Substitutions in an antibody Fv against a DUF952 protein

An arginine projects from a strand near the C-terminus of the target, a DUF952 domain-containing protein from Actinomycetes. The site around it takes in neighbouring strands and loops and one face of a helix. All structures and binding effects described here are computed, and none is measured.

Target sequence: MQIFHLARAADWQAAQASGAYTTSTRTASLAEEGFIHASTAEQLDGTARRFYSDETAPLVVLVLDDAVIEAAGTTVRHEAASDSQSYPHIFGAIDPAWVLDARPARFDGTGALRY

Starting Fv: VH: EVKLHQSGAELVNPGASVKISCKAPGYTDNEHYSEWVKQRPGHGLEWIGEILMYVGAANYNEKFKDKATFTADTSSNTAYMQLSSLTSDDSAVYYCAKDDFDYWGQGTTVTVSS VL: DIELTQSPSSMYASLGERVTITCKASQDLYNALNWFQQKPGKSPKTLIYHASKLFDGVPSRFSGSGSGQDYSLIISSLEFEDMGIYYCLQDNAVPLTFGGGTKLELK

Numbering runs sequentially along each chain. Binder residues are labelled heavy or light, and unlabelled residues belong to the target.

The arginine is R106, which initially forms salt bridges with heavy E35, heavy E50 and heavy D100. Heavy CDR-H2 stretches from the strand around P104 to the helix bearing A9, W12 and Q13, while the light chain meets T110 and R114. Each round is compared with the baseline, the best design up to that point.

Round 1. Heavy N59R makes for a much worse predicted binder. The original asparagine, in CDR-H2, hydrogen-bonds to R103 and the P104 backbone and rests against the P104 ring. With arginine, no reliable complex emerges. A long, positive side chain probably sits poorly beside the positive R103, and the baseline stands.

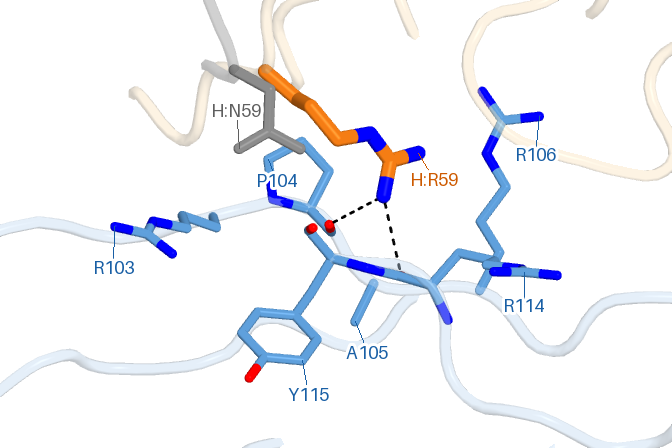
Heavy N59R near R103, P104 and Y115, with the old side chain in gray, the new one in orange and target residues in blue. Dashes in these pictures mark polar contacts in a single prediction; the discussion ignores those that don't recur across predictions.

Round 2. For heavy A57P, the computed result is a large loss of binding. This CDR-H2 alanine lies against A102 and P104, whereas the proline variant cannot be placed with confidence. Proline adds bulk and restricts the backbone, either of which could spoil a close approach to the strand.

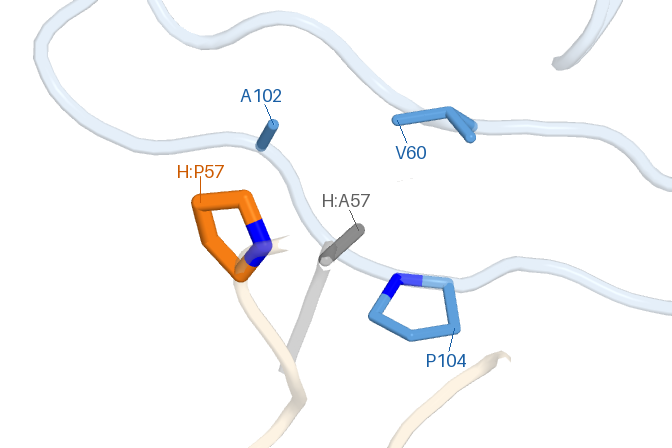
Heavy A57P laid onto the earlier design's pose, with V60, A102 and P104.

Round 3. The prediction for heavy N59P is, in brief, far worse. No dependable binding mode replaces the asparagine's contacts with R103 and P104. Proline lacks the side-chain amide, but it also removes a backbone NH and may distort this end of CDR-H2.

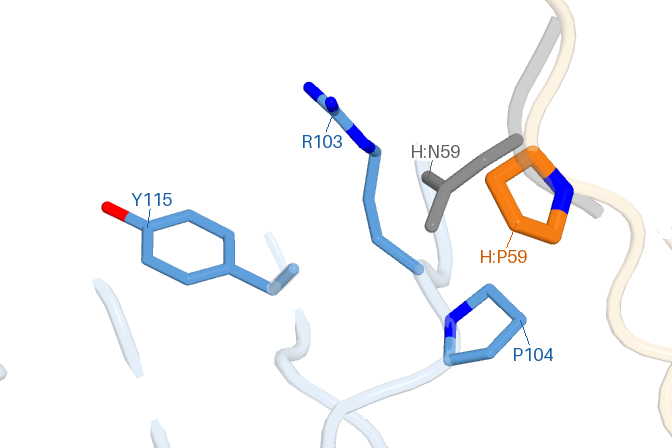
Heavy N59P laid onto the earlier design's pose, with R103, P104 and Y115.

Round 4. With heavy A57V, modelled engagement of the target is sharply reduced. Valine is nonpolar like alanine, yet its placement against A102 and P104 becomes uncertain. Together with the proline result, this suggests that there is room for little more than a methyl group.

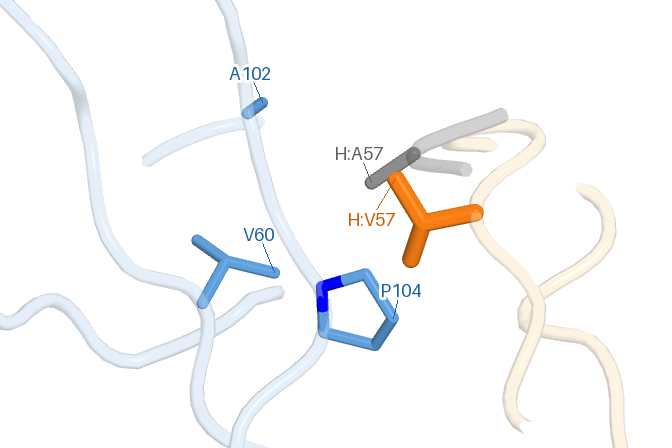
Heavy A57V beside V60, A102 and P104.

Round 5. Heavy L52A with light D91E likely gives a much looser binder. Heavy L52 covers P58 and P104, and the backbone of light D91, in CDR-L3, hydrogen-bonds to R114. The variant has no convincing docked position. Trimming the leucine would remove nonpolar contact, but the longer acid could also be responsible, so the starting design remains the baseline.

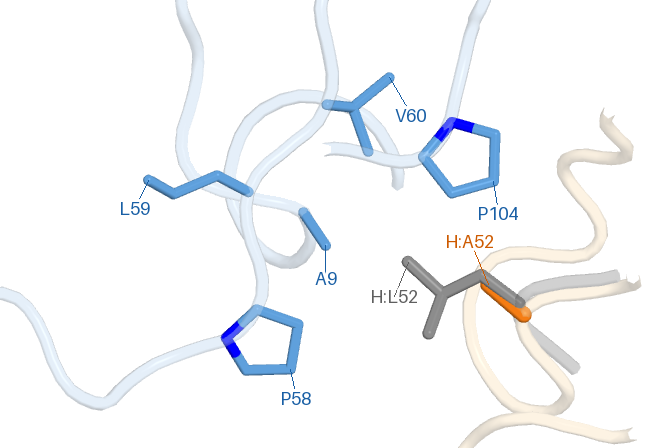
Heavy L52A laid onto the earlier design's pose, with P58, V60 and P104.

Round 6. Heavy N59E with light A32V makes for an essentially unchanged predicted binder. The glutamate keeps the contact with P104 but loses the asparagine's hydrogen bonds. Light V32, in CDR-L1, grazes G109 where alanine made no lasting contact, and light D91 gains a salt bridge with R106. Gains and losses may cancel, or each may be small. Neither substitution is kept.

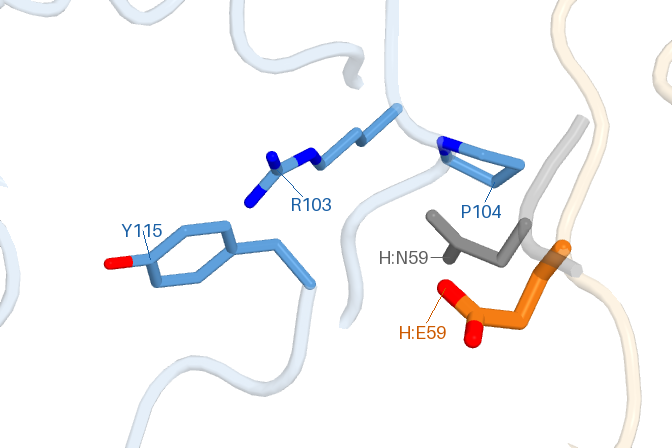
Heavy N59E beside R103, P104 and Y115.

Round 7. For light A93K, the computed result is a gain in binding. The CDR-L3 alanine only brushes R114, but lysine reaches D108 and forms a salt bridge, while the adjacent light V94 settles against R114. Pairing with an acid on this otherwise arginine-rich surface plausibly explains the gain. The variant becomes the baseline.

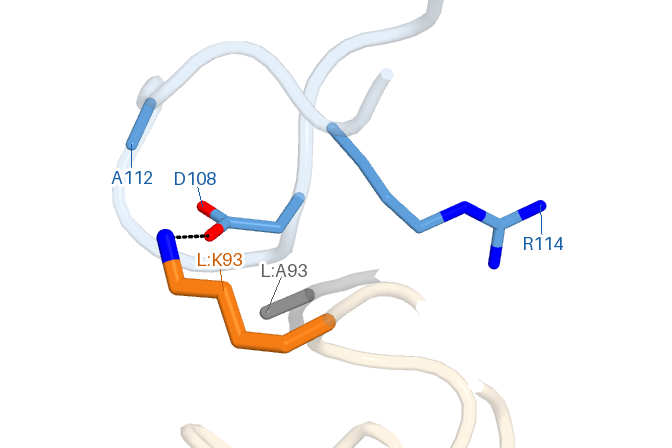
Light A93K with D108, A112 and R114.

Round 8. The prediction for heavy Y33F with light L96F is, in short, much worse. Heavy Y33, in CDR-H1, lies against P104 and R106, and light L96, in CDR-L3, has only glancing contact with R114. The variant yields no trustworthy complex. One substitution removes a hydroxyl and the other adds bulk near the junction of the two chains, and their effects cannot be separated.

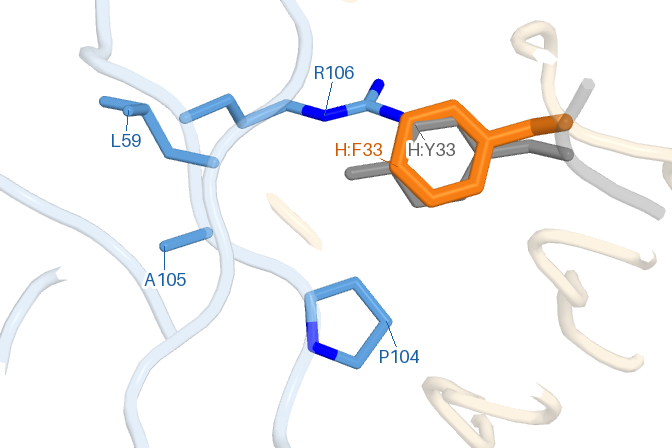
Heavy Y33F near P104, A105 and R106.

Round 9. With light A32Y, modelled engagement improves. Alanine falls short of the target, whereas tyrosine lies against D108 and G109, and heavy A57 gains contact with V60. Glycine leaves its backbone exposed, which probably offers a good resting place for a flat ring. The tyrosine joins light K93 in the baseline.

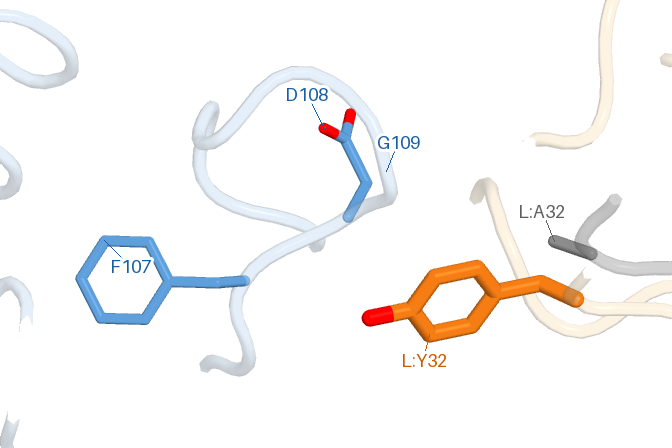
Light A32Y beside F107, D108 and G109.

Round 10. Heavy N59F with heavy D100L likely gives a far looser binder. The pair removes both the asparagine's hydrogen bonds to R103 and P104 and the CDR-H3 salt bridge with R106, and no well-defined complex remains. A bulky ring by the strand or a missing charge by the arginine could each account for this.

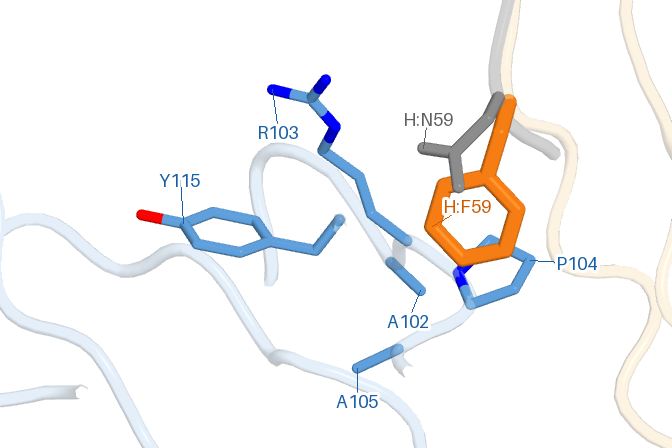
Heavy N59F laid onto the earlier design's pose, with R103, P104 and Y115.

Round 11. Heavy N59I makes for a binder predicted to match the baseline, and is not adopted. Isoleucine gives up the hydrogen bonds but fits against P104 and Y115. Heavy E50 also meets P104, while heavy A57 loses V60. The asparagine's polar contacts therefore seem replaceable when a medium-sized side chain maintains the packing.

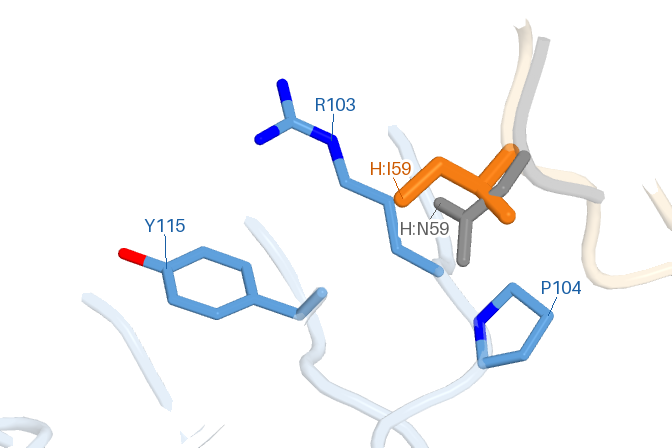
Heavy N59I with R103, P104 and Y115.

Round 12. For heavy D100L with light L96F, the computed result is a large loss of binding. Leucine merely skims R106 where aspartate formed a salt bridge. The phenylalanine makes fuller contact with R114, but the salt bridges from heavy E35 to R106 and from heavy E50 to R114 disappear, as does the contact of heavy L52 with P58. Disrupted charge pairing is a plausible cause, although neither substitution is isolated.

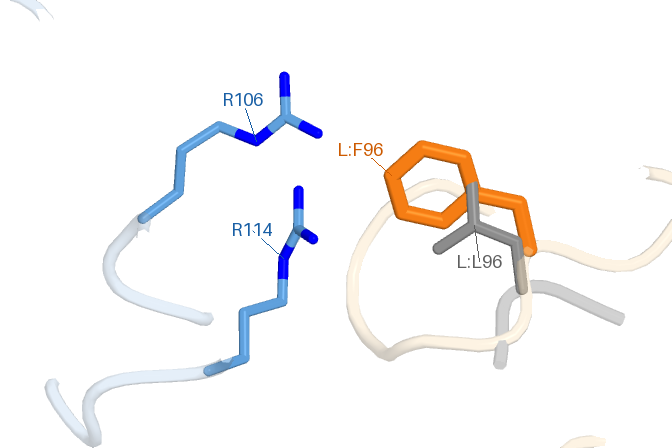
Light L96F beside R106 and R114.

Round 13. The prediction for heavy Y54F with light V94L is, in sum, far better. Heavy F54, in CDR-H2, lies against A9 and Q13, where tyrosine only grazed Q13. Light L94 keeps the valine's contact with R114 and extends to Y115. Better nonpolar packing may outweigh what is lost: the salt bridges of heavy E35 and heavy E50 with R106, and the contact of heavy A57 with V60. Both substitutions enter the baseline, with the credit undivided.

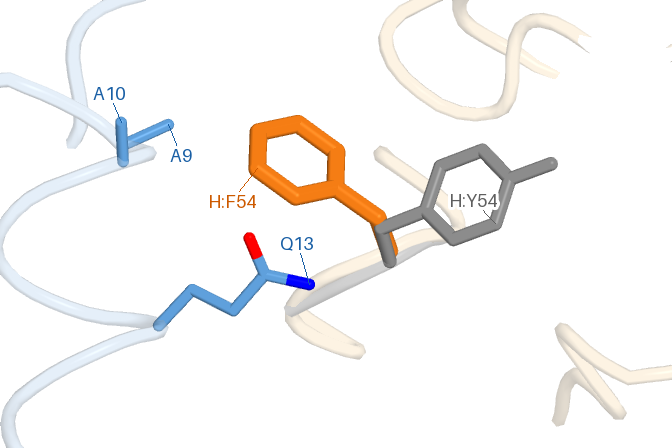
Heavy Y54F beside A9, A10 and Q13.

Round 14. With heavy Y33P and heavy F54S, modelled engagement improves. Both rings give way to smaller residues, so that proline only brushes P104 and R106, and serine only brushes Q13. Heavy V55 loses A9, but heavy E31 gains P58, and heavy A57 gains V60 and R103. The local contacts do not explain the improvement, though the loops may seat more closely with less bulk. Both substitutions are carried forward.

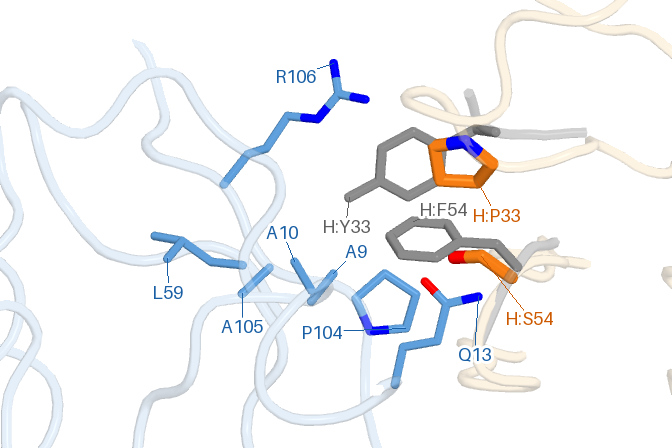
Heavy Y33P and heavy F54S with A9, Q13, P104 and R106.

Round 15. Heavy E31D with light Y30R likely gives a much looser binder. In the baseline, heavy E31 reaches P58 from CDR-H1, and light Y30 covers G109 and T110 from CDR-L1. The variant's position on the target is unresolved. Aspartate may be too short, or arginine a poor substitute for a ring lying on the loop, and the pair is dropped.

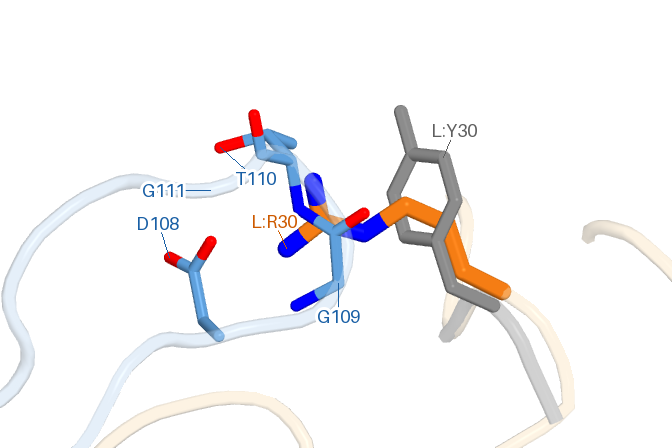
Light Y30R laid onto the earlier design's pose, with D108, G109 and T110.

Round 16. Heavy A58S makes for a binder with about the same predicted strength. This CDR-H2 residue forms a backbone-to-backbone hydrogen bond with A102 both before and after. Because the bond involves no side chain, the added hydroxyl presumably has little to contribute. Alanine stays.

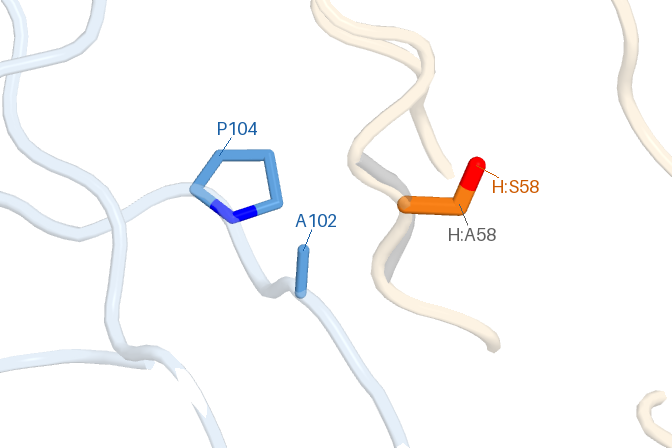
Heavy A58S beside A102 and P104.

Round 17. For heavy D100Y, the computed result is a loss of binding. The salt bridge with R106 dwindles to a marginal touch. Light D91 gains salt bridges with R106 and R114 and a backbone hydrogen bond to R106, but these apparently do not compensate. This single substitution supports a preference for an acid in CDR-H3, and the aspartate is retained.

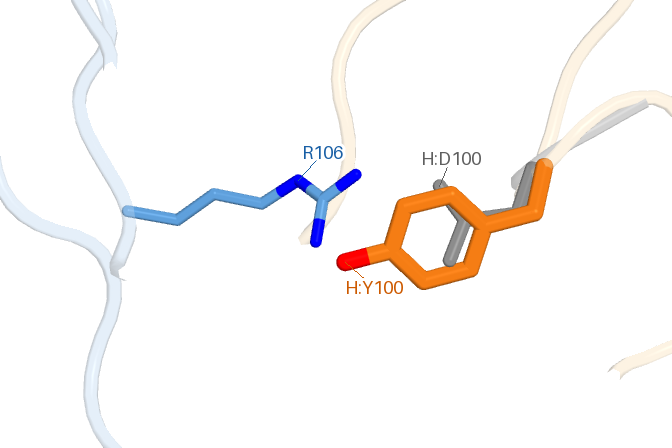
Heavy D100Y beside R106.

Round 18. The prediction for light Y32F is, in a word, neutral. Tyrosine rests on G109 in the baseline, and phenylalanine rests on both D108 and G109. The ring, rather than its hydroxyl, thus appears to supply the benefit at this position. The baseline is unchanged.

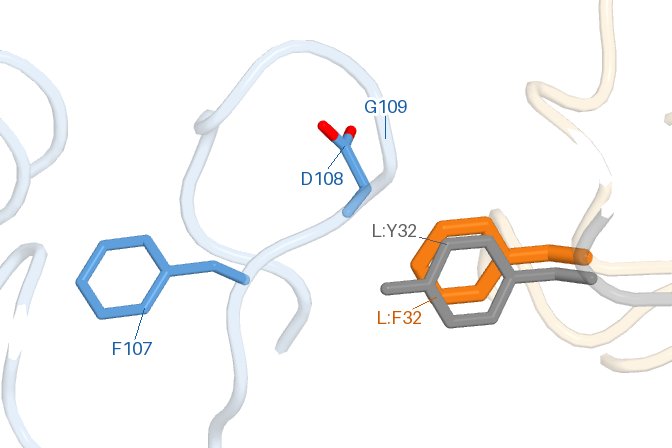
Light Y32F with F107, D108 and G109.

The best design overall comes from round 14 and is predicted to bind far better than the start, with a confidently modelled interface. It carries heavy Y33P and Y54S, and light A32Y, A93K and V94L.

Final Fv: VH: EVKLHQSGAELVNPGASVKISCKAPGYTDNEHPSEWVKQRPGHGLEWIGEILMSVGAANYNEKFKDKATFTADTSSNTAYMQLSSLTSDDSAVYYCAKDDFDYWGQGTTVTVSS VL: DIELTQSPSSMYASLGERVTITCKASQDLYNYLNWFQQKPGKSPKTLIYHASKLFDGVPSRFSGSGSGQDYSLIISSLEFEDMGIYYCLQDNKLPLTFGGGTKLELK

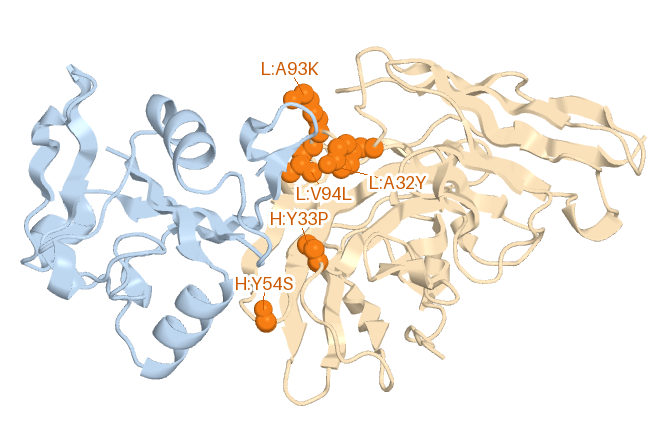
The whole final complex, with the target in pale blue, the binder in pale orange and side chains that differ from the start as orange spheres.

On the heavy chain, the predictions favor an acid at position 100 facing R106 and a close fit of CDR-H2 along the strand from A102 to P104. That fit uses alanine at heavy 57, a backbone hydrogen bond from heavy 58, and a medium-sized residue at heavy 59, where isoleucine serves about as well as asparagine. Heavy E31, L52 and V55 add contact with P58, P104 and the helix, respectively. Aromatic rings at heavy 33 and 54 appear dispensable when replaced together by proline and serine.

On the light chain, the predictions favor lysine at position 93 opposite D108 and an aromatic ring at position 32 over G109. Light Y30 on G109 and T110 and light L94 on R114 and Y115 complete that side, though neither is tested alone.

The substitutions to avoid are valine or proline at heavy 57, arginine or proline at heavy 59, and replacement of the heavy D100 charge by a bulky neutral group. Light L96F also warrants caution, since both pairs containing it are predicted to bind much more weakly.